The target is a DUF5405 domain-containing protein from Bacillales.

Target sequence: MNNTILKSNKNTYFVKYPINAHCEAEEILGYPITQLNDKNAGMFTFRTLMYVGLKYAGKVVPMEQAGDIMQEVIADKGMEYFTNEISKAISKSLTQQNNNTYKHNNGKKR

Starting antibody Fv, numbered sequentially along each chain: VH: EVQLVESGGGLVQPGGSLRLSCAASEFDVSKYFMSWVRQAPGKGLEWVSVIYLFGNTQYADSVKGRFTISRDNSKNTLYLQMNSLRAEDTGVYYCARADGTALKYWGQGTLVTVSS VL: DIQMTQSPSSLSASVGDRVTITCQASQDILDDLNWYQQKPGKAPKLLIFDATNLQTGVPSRFSASGSGTDFTFTISSLQPEDIATYYCHQDFDSVETFGQGTRLEIK

The two are predicted to dock like this:
Amino acid sequence: MNNTILKSNKNTYFVKYPINAHCEAEEILGYPITQLNDKNAGMFTFRTLMYVGLKYAGKVVPMEQAGDIMQEVIADKGMEYFTNEISKAISKSLTQQNNNTYKHNNGKKR
Amino acid sequence: EVQLVESGGGLVQPGGSLRLSCAASEFDVSKYFMSWVRQAPGKGLEWVSVIYLFGNTQYADSVKGRFTISRDNSKNTLYLQMNSLRAEDTGVYYCARADGTALKYWGQGTLVTVSS
Amino acid sequence: DIQMTQSPSSLSASVGDRVTITCQASQDILDDLNWYQQKPGKAPKLLIFDATNLQTGVPSRFSASGSGTDFTFTISSLQPEDIATYYCHQDFDSVETFGQGTRLEIK
Repeated sequence: MNNTILKSNKNTYFVKYPINAHCEAEEILGYPITQLNDKNAGMFTFRTLMYVGLKYAGKVVPMEQAGDIMQEVIADKGMEYFTNEISKAISKSLTQQNNNTYKHNNGKKR
Repeated sequence: EVQLVESGGGLVQPGGSLRLSCAASEFDVSKYFMSWVRQAPGKGLEWVSVIYLFGNTQYADSVKGRFTISRDNSKNTLYLQMNSLRAEDTGVYYCARADGTALKYWGQGTLVTVSS
Repeated sequence: DIQMTQSPSSLSASVGDRVTITCQASQDILDDLNWYQQKPGKAPKLLIFDATNLQTGVPSRFSASGSGTDFTFTISSLQPEDIATYYCHQDFDSVETFGQGTRLEIK
């Protein structure tokens, strides 16, 4: 599973979204991250995604610290950069899981 | 199965405008990264633009400020609005859907010719 | 922007030959590199995603390796239907780029 990089001026952070990250984010948000859109993607959503993404890339921090890291990245690289990179990380995880799940389920029904 | 059909290409004068459409079938355009990629005659592929899951977008520097990617979910259609067209914008324009971030599904392309 | 440089620009080989194409990124892009095949008059086709993963339905004679800045694409035994131009593509950066392409011919 490839990590996605989020950079600030001084730091590099890794995020990834395996199935367990999707499950944990869904528990916190109250809905699956596959249902995210421009109407429900607010700051609580993005902080939750940052928190779980960091955690499943090996950096477990409190939710408030995930918010601080998010603010550091946004301050240095902009909201568009942050949003684009998070969207890419989620999309990559969905593709690997969706392709494997669809074709894997067909092949596993024995 | 998944199909993408581009339309709206044609001959246009420099400085003119054109809107390309990409009709999608068998999937919801709002659930995937959708991209435009172009190819000048006899040349290589050039990435143009992407629209992401949250509606946020990105553009190649060569088109930024002149081109706008958008989608209409009720028509399941991706658009590329092209303004201030230049001769170097001439080429075949492909619509593509990503699987993850890699471009798995492609239309057959629509030709845009920018010439006096 | 991240520059992607393919080598060679064109290549002629016989059926059954092992063919190797390289792609070099101007900075570290991890594994965020894809390979496409484009046959004359057709849209591109995804062959390999994330540096090494063979797309479903793509013949096993196609493979790829590499990470970071240096990537390699291989056809183990060239077939007549492999006449095409091959492109690498990085999606590491928000501004994506393709290599200039490698035109493959059968002699």

Nothing here has been assayed: all structures and effects on binding are model predictions.

## Candidate 1

This candidate has serine in place of heavy Thr57, which grazes target Asn84, and valine in place of heavy Thr101, which lies against target Lys88 and Lys92. The predicted consequence is that binding worsens. No reliable pose emerges, so neither substitution can be singled out.

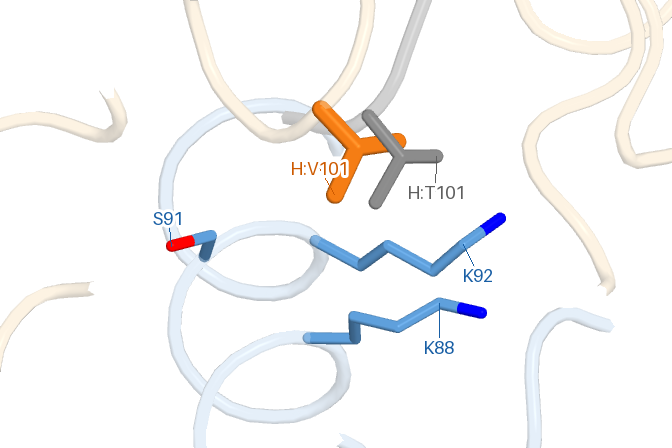
Valine in place of heavy Thr101 near target Lys88, Ser91 and Lys92, with the old side chain gray, the new orange and the target blue. Here and below, any dashes link polar atoms that lie close in one sampled model; a bond that most other predictions lack is treated as absent in the text.

## Candidate 2

Valine goes in place of heavy Leu53, whose backbone hydrogen-bonds to target Ser87, and aspartate in place of light Leu30, which touches target Ile5. Modelled engagement wanes. The placement is uncertain, though a charge plausibly suits Ile5 poorly.

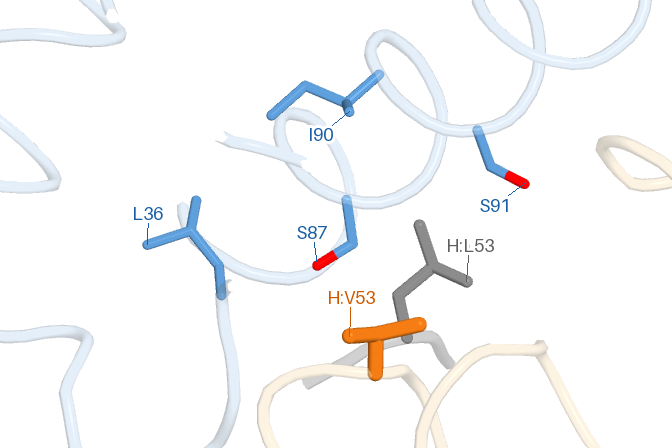
Valine in place of heavy Leu53, with target Leu36, Ser87 and Ile90.

## Candidate 3

Next is tyrosine in place of heavy Gln58, which just reaches target Asn84. Predicted affinity is maintained. The tyrosine packs and hydrogen-bonds with target Glu80 and Asn84, but light Asp91 loses its salt bridge to target Lys92, perhaps cancelling the gain. The starting design stays.

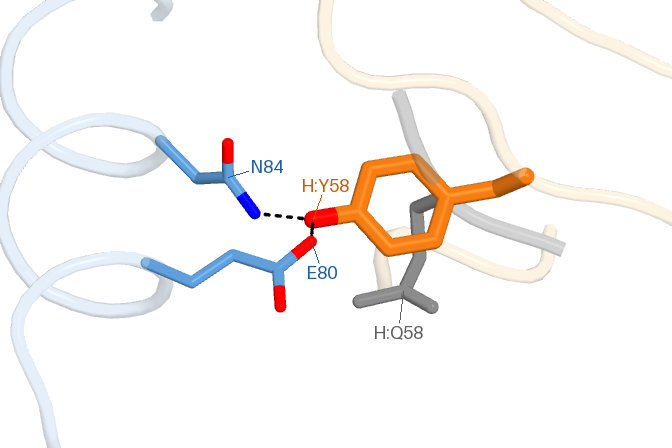
Tyrosine in place of heavy Gln58, with target Glu80 and Asn84.

## Candidate 4

Serine comes in place of heavy Gly100, whose backbone hydrogen-bonds to target Ser91, and in place of light Asp32, which salt-bridges target Lys92. The variant is predicted to be a far worse binder than the running best. Without a dependable pose, crowding at Gly100 and the missing charge are both suspects.

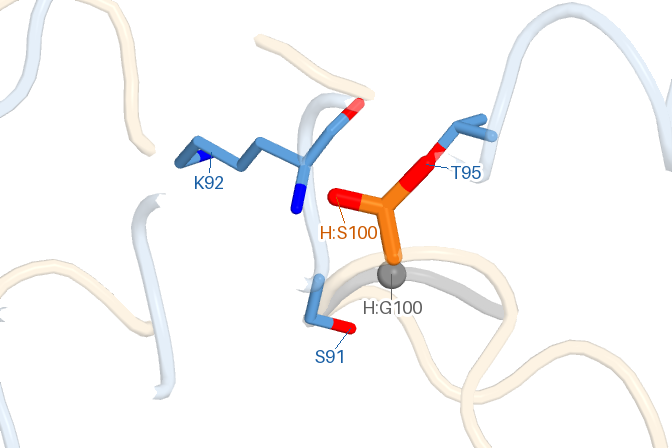
Serine in place of heavy Gly100, with target Ser91, Lys92 and Thr95.

## Candidate 5

The same partners of target Ser91 and Lys92 change again: aspartate in place of heavy Gly100 and glutamate in place of light Asp32. The model says this greatly weakens the interface, and it settles on no pose. Keeping the light chain's charge is not enough; perhaps position 100 has no room for a side chain, or Asp32's exact reach matters.

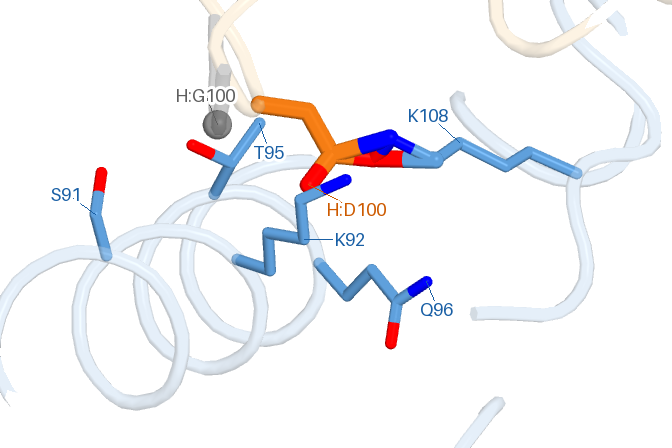
Aspartate in place of heavy Gly100, with target Ser91, Lys92 and Thr95.

## Candidate 6

Here tyrosine stands in place of heavy Phe33, which rests on target Ser87, Lys88 and Ser91, and serine in place of heavy Asn56, which hydrogen-bonds to target Asn84. Predicted binding holds. Serine keeps that bond, while tyrosine trades Ser91 packing for a hydrogen bond to the Lys88 backbone, apparently an even exchange. Neither is kept.

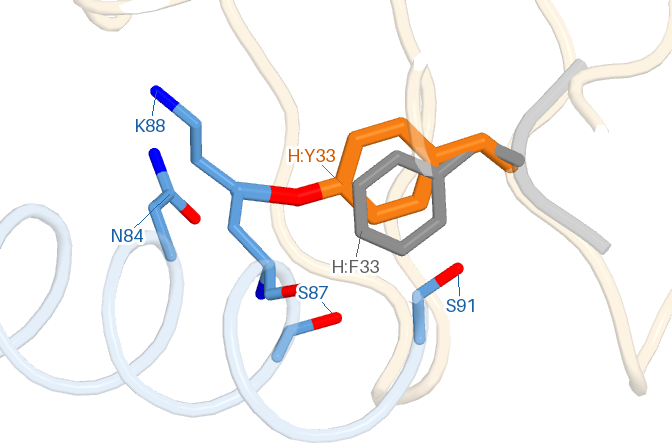
Tyrosine in place of heavy Phe33, with target Ser87, Lys88 and Ser91.

## Candidate 7

Glycine goes in place of heavy Asp99, which contacts target Thr95, and proline in place of light Asp50, which salt-bridges target Lys92 and hydrogen-bonds to Gln96. Computed engagement wanes sharply. No trustworthy structure results, but proline cannot supply those polar interactions, and either substitution could reshape its loop.

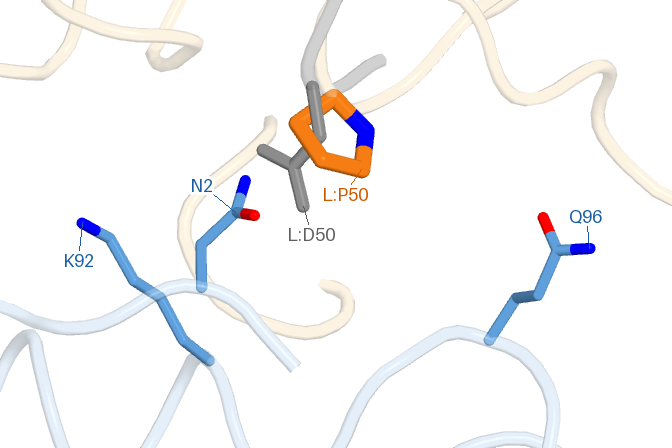
Proline in place of light Asp50, with target Lys92 and Gln96.

## Candidate 8

This one has isoleucine in place of heavy Tyr52, which lies along target Asn84, Ser87 and Lys88. Predicted affinity improves, making it the running best. The pose shifts: isoleucine packs on Asn84 and Ser87 but not Lys88, and heavy Asn56 loses its hydrogen bond to Asn84. These contacts do not explain the gain.

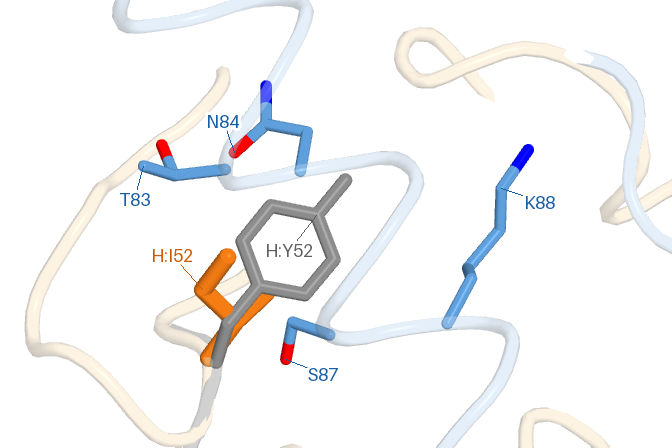
Isoleucine in place of heavy Tyr52, with target Asn84, Ser87 and Lys88.

## Candidate 9

Leucine comes in place of heavy Phe54, which nestles against target Leu36, Phe46 and Ser87, and asparagine in place of heavy Thr101, which began beside target Lys88 and Lys92. The result is expected to bind far worse than the running best. The model cannot place it reliably. Both pairs altering Thr101 fare poorly, hinting that threonine matters without isolating it.

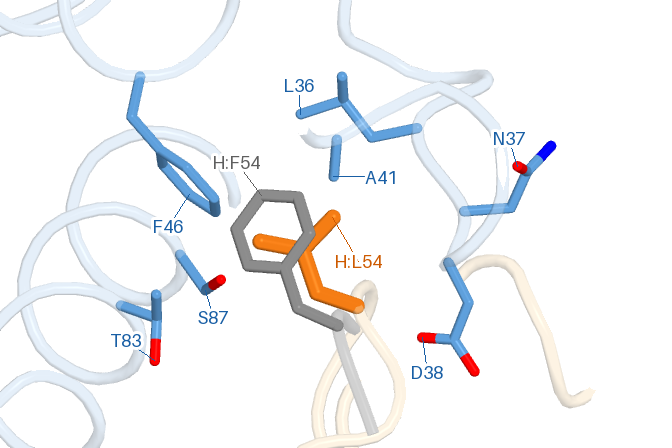
Leucine in place of heavy Phe54, with target Leu36, Ala41 and Phe46.

## Candidate 10

Glutamate goes in place of light Asp31, which has no steady contact, and aspartate in place of light Ser94, now just brushing target Asn84. The model rates the interface about as strong as before. Glu31 stays unengaged. Asp94 hydrogen-bonds to Asn84 and salt-bridges target Lys88, but repulsion from nearby target Glu85 may offset this. Neither is kept.

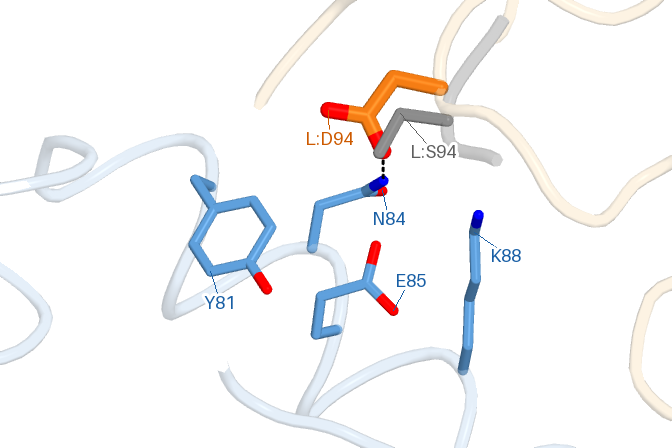
Aspartate in place of light Ser94, with target Asn84, Glu85 and Lys88.

## Candidate 11

Glutamate stands in place of heavy Phe33, which covers target Ser87, Lys88 and Ser91, and tyrosine returns in place of heavy Ile52, which touches target Asn84 and Ser87. Predicted binding improves greatly, and this becomes the running best.

In a shifted pose, Glu33 hydrogen-bonds to Ser91, Tyr52 regains Lys88, and heavy Asn56 hydrogen-bonds to Asn84, Ser87 and the target Thr83 backbone. Glu33 is now the only difference from the start, so it accounts for the gain over that design. Its carboxylate probably suits the serine hydroxyl on this lysine-rich helix better than a ring does.

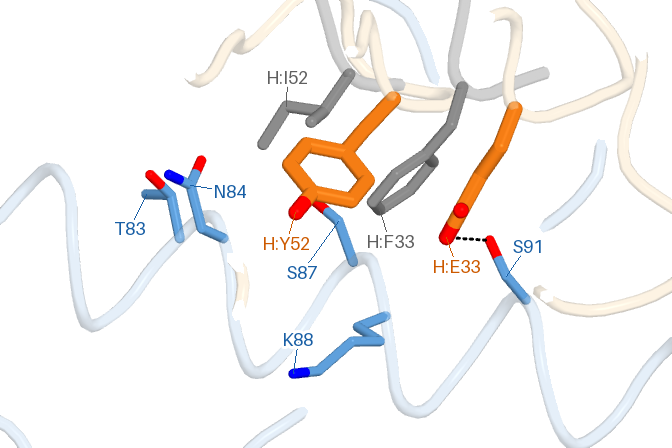
Glutamate in place of heavy Phe33 and tyrosine in place of heavy Ile52, with target Asn84, Ser87, Lys88 and Ser91.

## Candidate 12

Alanine goes in place of heavy Phe54, which packs against target Leu36, Phe46, Leu49 and Ser87, and tyrosine in place of light Asp91, now only skimming target Lys88 and Lys92. Modelled engagement intensifies markedly, and both carry forward.

The pose moves again. Ala54 makes only glancing contacts, heavy Leu53 settles on target Thr34 and Leu36, and heavy Thr101 packs on target Ser91. Tyr91 lies against Lys92, as aromatic rings often do with lysine. Shedding the Phe54 ring may permit this seating, but the credit cannot be divided.

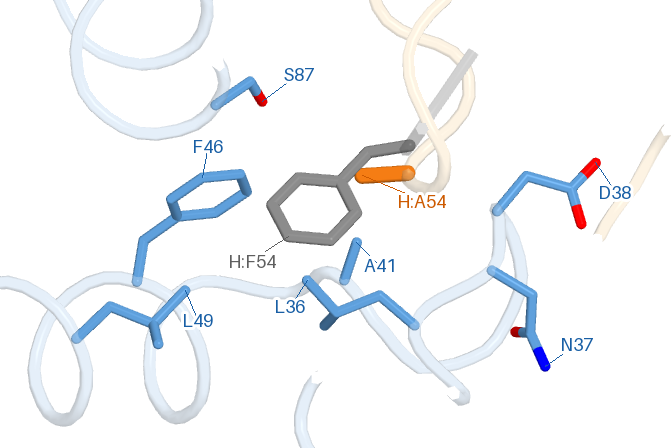
Alanine in place of heavy Phe54, with target Leu36, Ala41 and Phe46.

## Candidate 13

Now comes tryptophan in place of light Tyr91, the ring against target Lys92. Predicted affinity worsens sharply, with no credible pose. Aromaticity alone seems insufficient: the indole may be too bulky, or the tyrosine hydroxyl may matter.

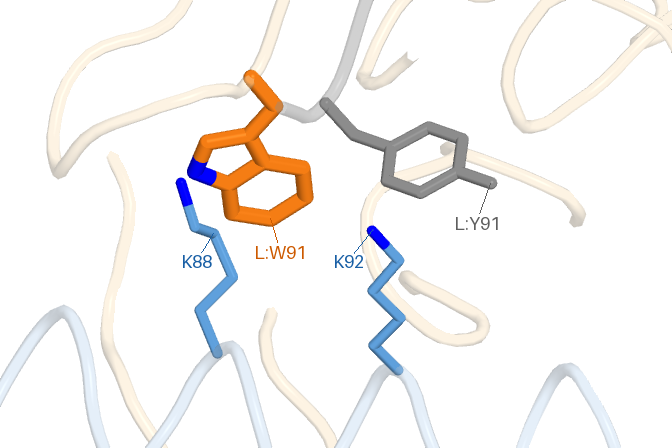
Tryptophan in place of light Tyr91, with target Lys88 and Lys92.

## Candidate 14

Tyrosine goes in place of light Phe49, a framework residue touching target Asn99, and glutamine in place of light Tyr91, which rests on target Lys92. The variant is predicted to bind far worse than the running best. Tyr49 hydrogen-bonds to Asn99 and the Gln91 backbone to target Lys88, but position 91 no longer packs on Lys92, and light Leu30 and Asp32 lose target Asn2. Removing Tyr91 is the likelier cause, though untested alone here.

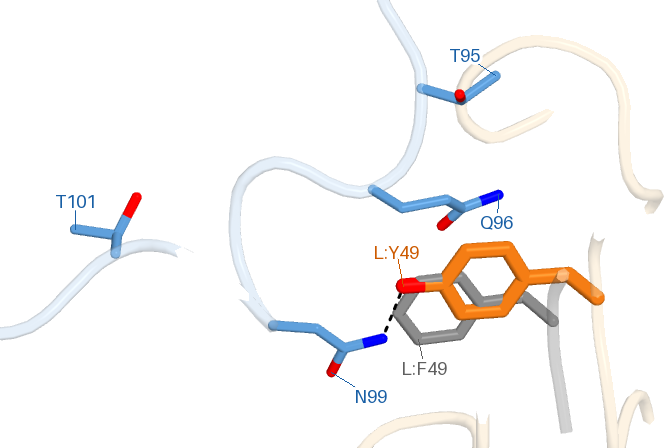
Tyrosine in place of light Phe49, with target Gln96 and Asn99.

## Candidate 15

Leucine comes in place of heavy Glu33, which hydrogen-bonds to target Ser91, and proline in place of heavy Leu53, which sits on target Thr34 and Leu36. The model says the interface weakens greatly. Both new residues hardly reach the target, and light chain contacts with target Asn2 are lost. A new salt bridge from light Asp31 to target Lys92 apparently cannot compensate.

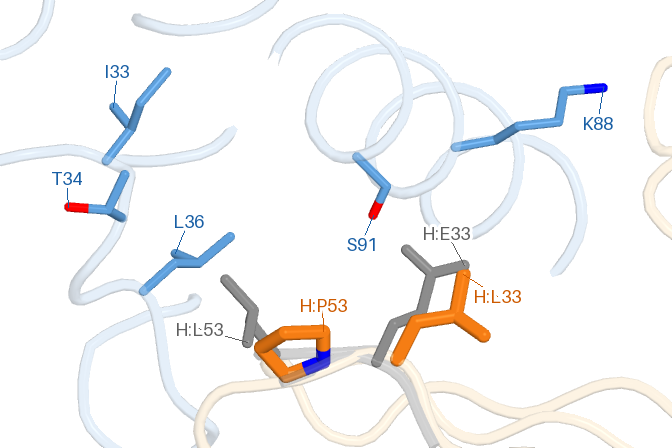
Leucine in place of heavy Glu33 and proline in place of heavy Leu53, with target Thr34, Leu36 and Ser91.

## Candidate 16

Serine goes in place of both heavy Ala102, which grazes target Thr95, and light Asp93, which skims target Glu85 and Lys88. Predicted binding holds. Ser102 has no steady contact and Ser93 remains marginal, suggesting both positions are peripheral. Neither is kept.

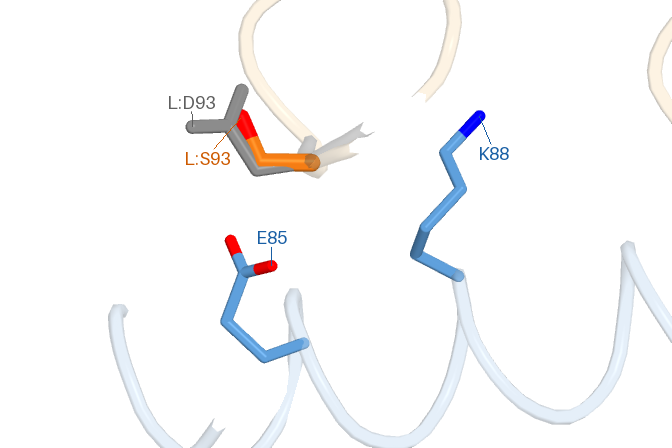
Serine in place of light Asp93, with target Glu85 and Lys88.

## The resulting design

Candidate 12 is best overall, with a confidently modelled interface and far better predicted binding than the start. It carries heavy Glu33, heavy Ala54 and light Tyr91.

Final sequence: VH: EVQLVESGGGLVQPGGSLRLSCAASEFDVSKYEMSWVRQAPGKGLEWVSVIYLAGNTQYADSVKGRFTISRDNSKNTLYLQMNSLRAEDTGVYYCARADGTALKYWGQGTLVTVSS VL: DIQMTQSPSSLSASVGDRVTITCQASQDILDDLNWYQQKPGKAPKLLIFDATNLQTGVPSRFSASGSGTDFTFTISSLQPEDIATYYCHQYFDSVETFGQGTRLEIK

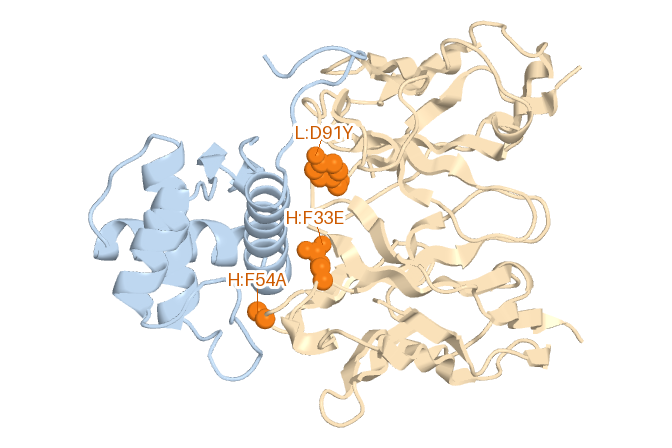
The final complex, target pale blue and binder pale orange, with side chains that differ from the start as orange spheres.

## What the target wants

The predictions favor a binder spread along the target helix from Thr83 to Thr95. Its polar residues suit hydrogen-bonding side chains: heavy Glu33 at Ser91, heavy Asn56 at Thr83, Asn84 and Ser87, and heavy Thr101 at Thr95, with heavy Tyr52 packing alongside. Target Lys92 takes an acid and a ring, light Asp32 and Tyr91, while Lys88 pairs with light Glu96. At the edges, hydrophobic heavy Leu53 and light Phe92 cover target Leu36 and Ile5, and a small residue at heavy 54 works alongside Tyr91.

The predictions argue against tryptophan at light 91. On evidence from paired substitutions only, they also discourage replacing heavy Glu33, Leu53, Gly100 or Thr101, or light Asp32 or Asp50. Extra polar contacts bring no predicted gain where they cost a salt bridge or put an acid beside target Glu85.